# Tuning a minibinder against a helix-turn-helix protein

The starting design was a 94-residue minibinder that laid two helices against a helix-turn-helix domain-containing protein from Nitrospirota.

Target sequence, possibly one domain of the protein: MGTAPKSELMTVAETCRYLKITPRTLYRYLRSRQIPAFKLGKEWRFVRSDLEQWIRDRTRSAVSSSTE

Starting binder: SLRRLEGFLERLAEYKEALTNPRTRRTFHRYFRQLLNAEGEASEMGDPGAGARLIRRAARILRRAIRRLLRRERDRRDRAILRAELREVERFLA

This is the structural model for those sequences.
């Protein structure tokens, strides 16, 4: 059962826990505009469904780097 | 205020996730994302009044889209959700 009540809008902390990355790594993605996000006031927020699509897209792209 | 805007966006997102018709949910998500983009742009503006107008314009576009979805949605549960979403947008714009 992976249906724990979860907000569609996620904070930085929630996103780090979800993606299992550090805040430093997440802020690097934000600076390079590699991750879907928006600002709510001064704080970053993330849309869960967009993150899930982003993860899928990155998994497909990772296949193309097999030559290194 | 920012607290009011955050609550509005959270409620819209919760209602969106409750929709069962995939076409209706996808359409709503597209307009919801446009509203989020408008908030992002407003946050970068130096003029709070211009930012507020941008957000409200996106909310009015979403309101129109919800009304269109209501005219064609047949499922009672999804119709009730769309009415709740419409009420939230109307309250925000009031």
């Amino acid at each position: 059962m992976g249906t724990a009540p979860k907000s569609e809008l996620m904070t930085v902390a929630e996103t780090c826990r979800y993606l299992k990355i550090t805040p430093r790594t997440l802020y690097r993605y934000l600076r390079s505009r590699q991750i879907p996000a928006f600002k709510l006031g001064k704080e970053w927020r993330f849309v869960r469904s967009d993150l899930e699509q982003w993860i899928r897209d990155r998994t497909r792209s990772a296949v193309s780097s097999s030559t290194e | 205020s920012l607290r009011r805007l955050e609550g509005f966006l959270e409620r819209l997102a919760e209602y969106k996730e409750a929709l069962t018709n995939p076409r209706t949910r996808r359409t709503f998500h597209r307009y919801f994302r446009q509203l989020l983009n408008a908030e992002g742009e407003a946050s970068e503006m130096g003029d709070p009044g211009a930012g507020a107008r941008l957000i409200r314009r996106a909310a009015r576009i979403l309101r129109r889209a919800i009304r269109r979805l209501l005219r064609r949605e047949r499922d009672r549960r999804d119709r009730a959700i769309l009415r709740a979403e419409l009420r939230e947008v109307e309250r925000f714009l009031a």

All structures and binding outcomes here were computed, and none was tested experimentally.

On the binder's first helix, L2, L5 and E6 gathered around target L40, and E6 formed a salt bridge with target R45. Farther along, E10, A13, K16 and E17 lined the target loop carrying E8 and L9. On the second helix, H29 and R33 held target D50, L36 rested on target F38, and E39 met target L40 and G41.

## Trial 1: A13->V

The A13->V variant's predicted affinity sank below that of the starting design, the initial baseline. Binder A13 had nestled against target E8 and L9, but with valine there was no reliable bound arrangement. A branched side chain may have crowded the loop.

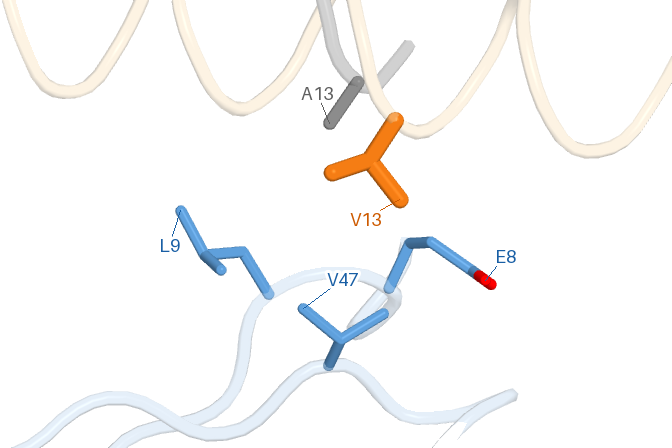
A13->V beside target E8, L9 and V47, with the old side chain gray, the new one orange and target residues blue. These views use one predicted model apiece and draw its polar contacts as dashes; some don't hold up in repeat predictions, and the text doesn't count them.

## Trial 2: F32->S

F32->S was predicted to be affinity-reducing. Binder F32, on the second helix, had only grazed target L9, yet the serine variant could not be placed with confidence. So light a contact hardly explains the loss; perhaps the ring supported the binder's own fold.

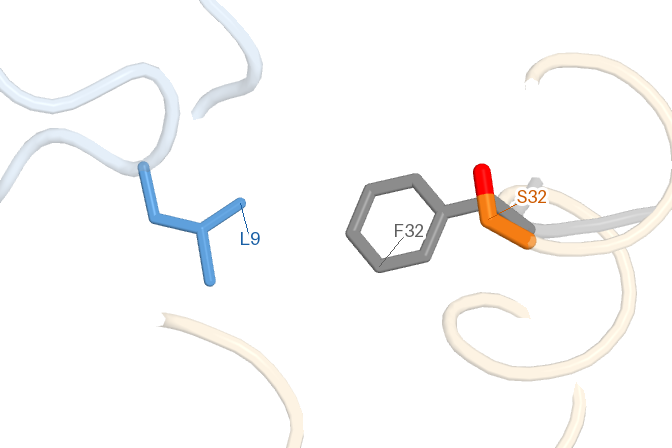
F32->S near target L9, with the variant laid onto the baseline's pose.

## Trial 3: A13->M

In the A13->M variant, the binder's modeled hold on the target was weaker. Alanine's fit against target E8 and L9 gave way to an uncertain placement. Methionine is flexible and unbranched, so its sharing valine's fate suggested a problem of size.

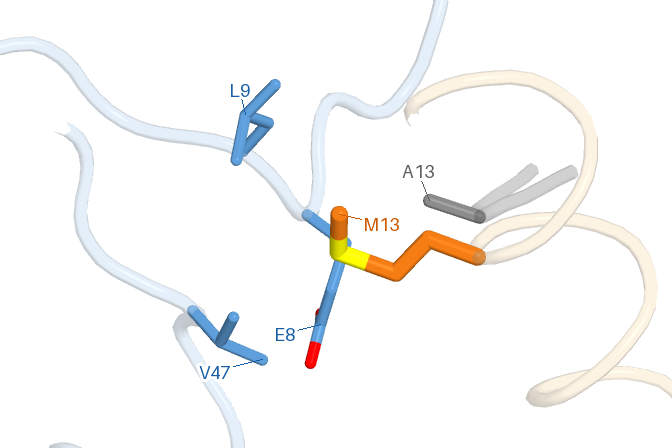
A13->M beside target E8, L9 and V47.

## Trial 4: E17->D

The binder bearing E17->D was predicted to engage the target less tightly than the baseline. Binder E17 had leaned on target E8 despite their shared negative charge, and the variant found no dependable position. Aspartate plausibly kept the repulsion while offering less chain to pack with.

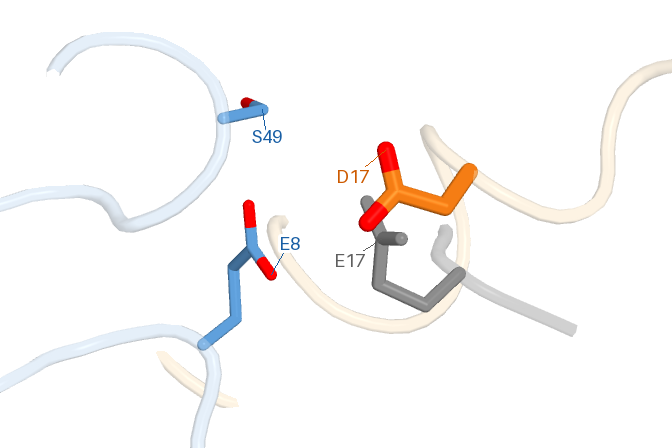
E17->D beside target E8 and S49.

## Trial 5: E6->R + A13->L

For computed binding, E6->R + A13->L was harmful, and no convincing complex emerged. Arginine put a positive charge where binder E6 had paired with target R45, while leucine added bulk where A13 had met target E8 and L9. Either could have been responsible.

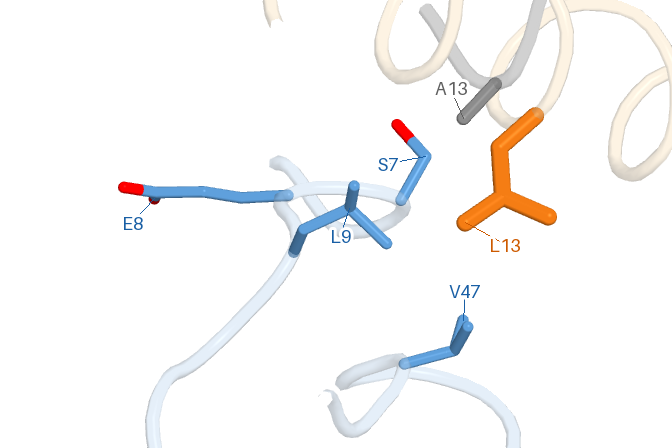
A13->L beside target S7, E8, L9 and V47.

## Trial 6: E6->V + E39->R

With E6->V + E39->R, expected affinity fell below the baseline. Both binder glutamates had touched target L40, with E6 bridging to target R45 and E39 hydrogen-bonding to the backbone of target G41. The variant's position was unresolved. Losing these polar links may have hurt, though the mutations were not separated.

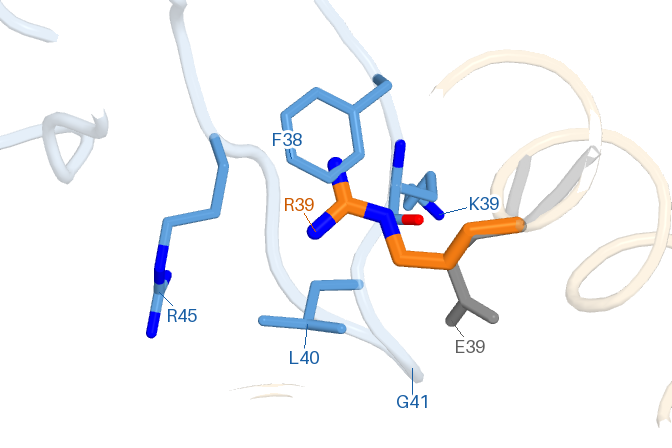
E39->R near target F38, K39, L40, G41 and R45, overlaid on the baseline's pose.

## Trial 7: E6->A + K16->N

The prediction for E6->A + K16->N was reduced affinity. Binder E6 and K16 had formed salt bridges with target R45 and E8, respectively. Neutral replacements could preserve neither, which may explain why the variant lacked a well-defined fit.

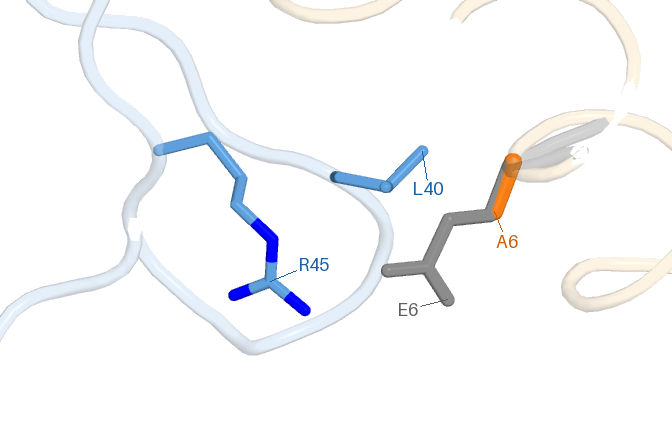
E6->A near target L40 and R45, overlaid on the baseline's pose.

## Trial 8: E39->D

E39->D weakened the binder's predicted hold. Glutamate had reached both target L40 and the backbone of G41, whereas the aspartate variant had no clear seat. Since the charge was unchanged, shorter reach or aspartate's poorer fit in helices was a likelier cause.

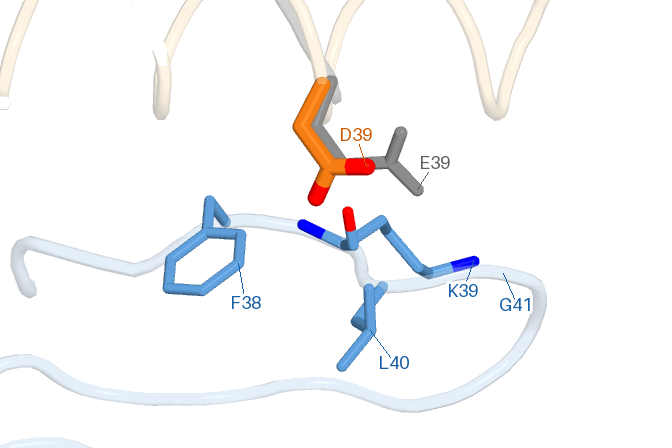
E39->D near target F38, K39, L40 and G41, overlaid on the baseline's pose.

## Trial 9: E10->D + A13->S

The binder bearing E10->D + A13->S was modeled as binding less tightly. Both original residues had rested on target L9, and the new complex was too uncertain to read. Both replacements are weaker helix formers with less to offer a leucine, so either may have contributed.

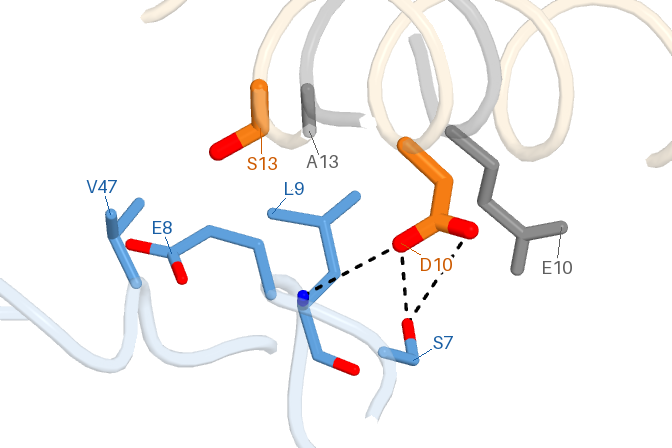
E10->D + A13->S beside target S7, E8, L9 and V47.

## Trial 10: A13->S + R33->K

A13->S + R33->K hurt predicted binding, leaving the starting design as the baseline. Serine added polarity by target E8 and L9, and lysine kept the charge but not the forked tip of the arginine that had paired with target D50. Without a trustworthy bound structure, the cause stayed open.

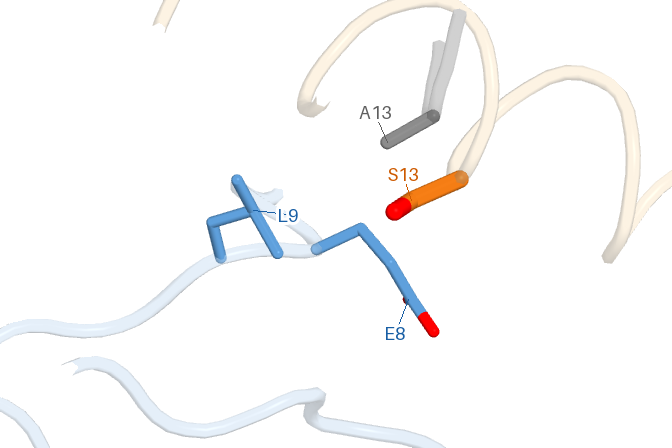
A13->S beside target E8 and L9.

## Trial 11: E14->Q

The E14->Q variant's predicted affinity rose, and it became the baseline. Binder E14, on the first helix, had made no lasting contact, and glutamine only brushed target K6, S7 and E8. Nearby, however, binder E10 gained packing against target S7 and E8 and a hydrogen bond to the E8 backbone, while binder K16 lost its bridge to E8. Removing a negative charge near that acidic residue may have let the helix settle better.

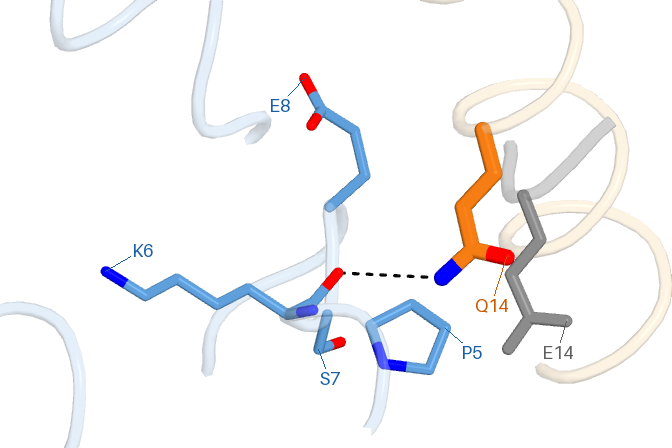
E14->Q beside target P5, K6, S7 and E8.

## Trial 12: H29->R + R33->A

H29->R + R33->A was computed to be affinity-reducing and was dropped. Target D50 had received a hydrogen bond from binder H29 and a salt bridge from R33. Afterward, R29 scarcely reached it and A33 made no consistent contact. An arginine one turn away apparently could not stand in for that pair.

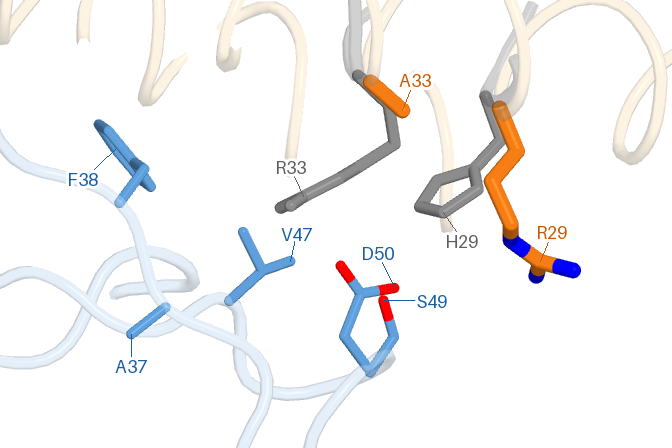
H29->R + R33->A beside target A37, F38, V47, S49 and D50.

## Trial 13: E17->R

In the E17->R variant, the modeled hold was far stronger, and the mutation joined the baseline. Binder E17 had hydrogen-bonded to target S49 but sat against the like-charged E8. Arginine kept the packing on target E8 and formed salt bridges with E8 and E52, while binder K16 gained one with target D50. Turning repulsion into attraction seemingly outweighed the nearby positive charge of target R48.

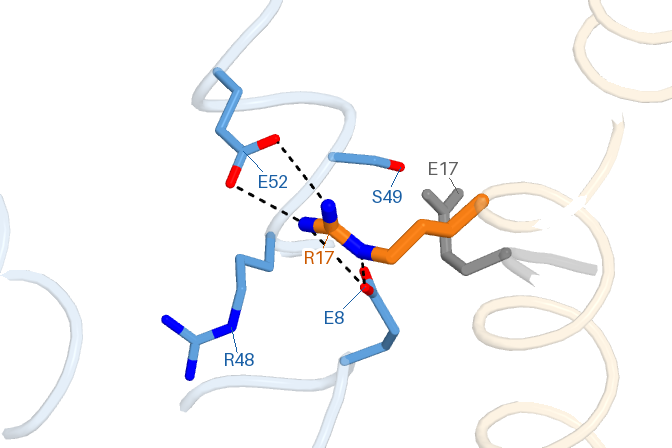
E17->R beside target E8, R48, S49 and E52.

## Trial 14: E6->W

The binder bearing E6->W was predicted to engage far less tightly and was set aside. Binder E6 had lain against target L40 while pairing with R45; with tryptophan, no credible binding mode remained. Every variant replacing E6, with a small or large residue, had fared worse, pointing to the salt bridge, although only this trial changed E6 alone.

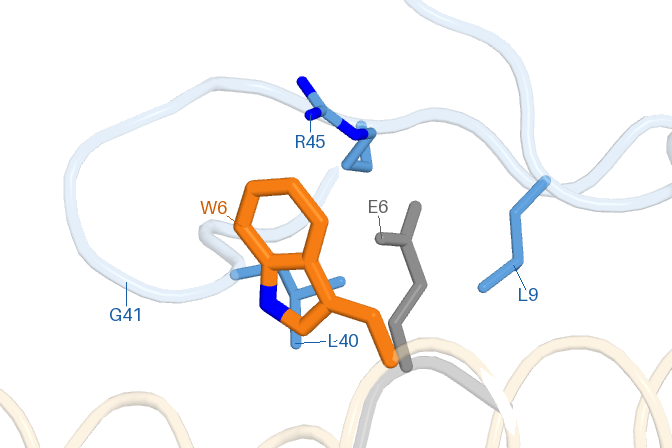
E6->W beside target L9, L40, G41 and R45.

## Trial 15: Q14->R + H29->R

For predicted binding, Q14->R + H29->R made little difference, so the baseline stood. Binder R14 hydrogen-bonded to the backbone of target K6, where glutamine had made only glancing contact. Binder position 29 merely skimmed target D50 before and after. The extra bond brought no evident net benefit.

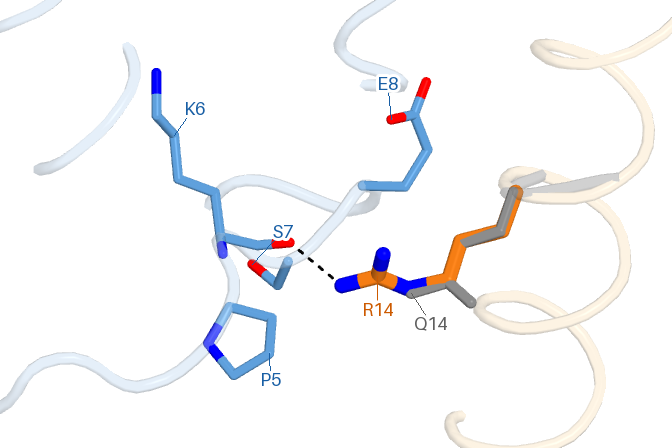
Q14->R beside target P5, K6, S7 and E8.

## Trial 16: R33->W + E39->V

With R33->W + E39->V, expected affinity climbed above the baseline, and both mutations were kept. Binder R33 had bonded to the backbone of target A37 and bridged to D50. Tryptophan spread over target P36, A37, F38 and V47 while hydrogen-bonding to D50.

Binder V39 gave up glutamate's bond to target G41 but packed against F38 as well as L40. Elsewhere, binder K16 lost a hydrogen bond to target S49, and R17 no longer sat close to target R48. Broader nonpolar contact probably paid for the lost polar links, but neither mutation could be credited alone.

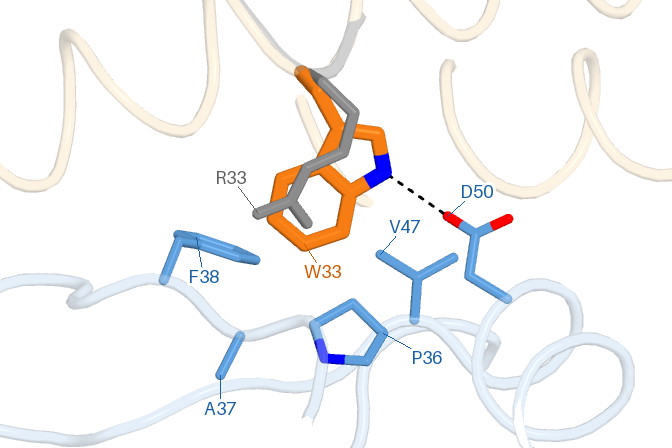
R33->W beside target P36, A37, F38, V47 and D50.

## Trial 17: G40->W

G40->W was predicted to be roughly affinity-neutral and was not kept. Binder G40, on the second helix, had shared a backbone-to-backbone hydrogen bond with target K39. Tryptophan instead lay against target F38, K39 and W44, possibly an even trade.

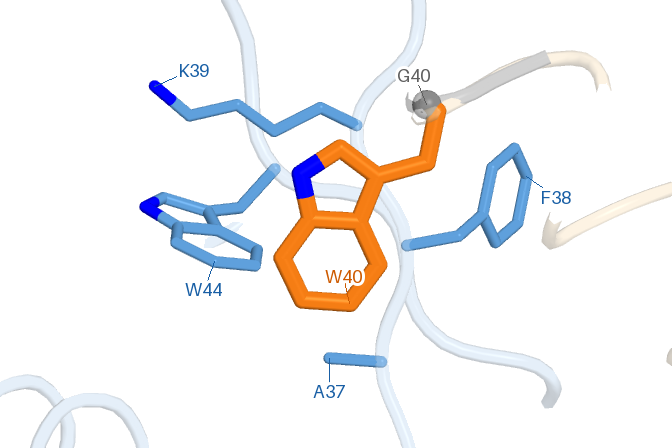
G40->W beside target A37, F38, K39 and W44.

## What this target wants from a binder

The best design carried E14->Q + E17->R + R33->W + E39->V and was predicted to bind far better than the start.

Final binder: SLRRLEGFLERLAQYKRALTNPRTRRTFHRYFWQLLNAVGEASEMGDPGAGARLIRRAARILRRAIRRLLRRERDRRDRAILRAELREVERFLA

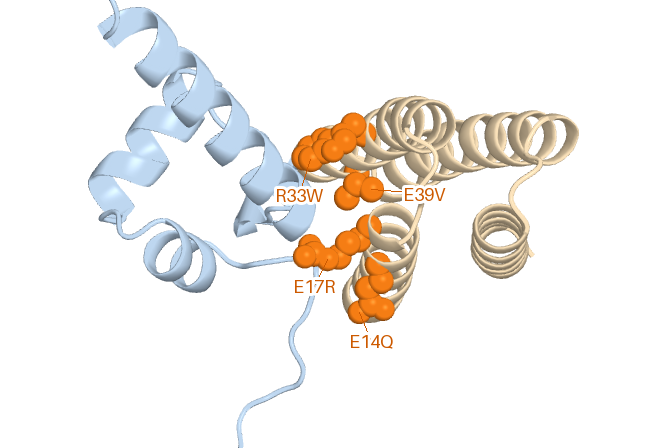
The final complex, with the target pale blue, the binder pale orange and side chains that differ from the start as orange spheres.

The predictions favored nonpolar cover for the target strand bearing F38 and L40, supplied by binder L2, L5, L9, L36 and V39. The large aromatic W33, tested only together with V39, extended that cover while still reaching target D50.

Around this patch, they favored complementary charges: binder E6 facing target R45, binder R17 between target E8 and E52, and binder K16 by target D50. Neutral glutamine was preferred to glutamate at binder position 14, and small alanine to valine or methionine at 13.

The predictions argued against replacing binder E6, shortening the glutamates at 17 or 39 to aspartate, exchanging F32 for serine, or stripping target D50 of its partners.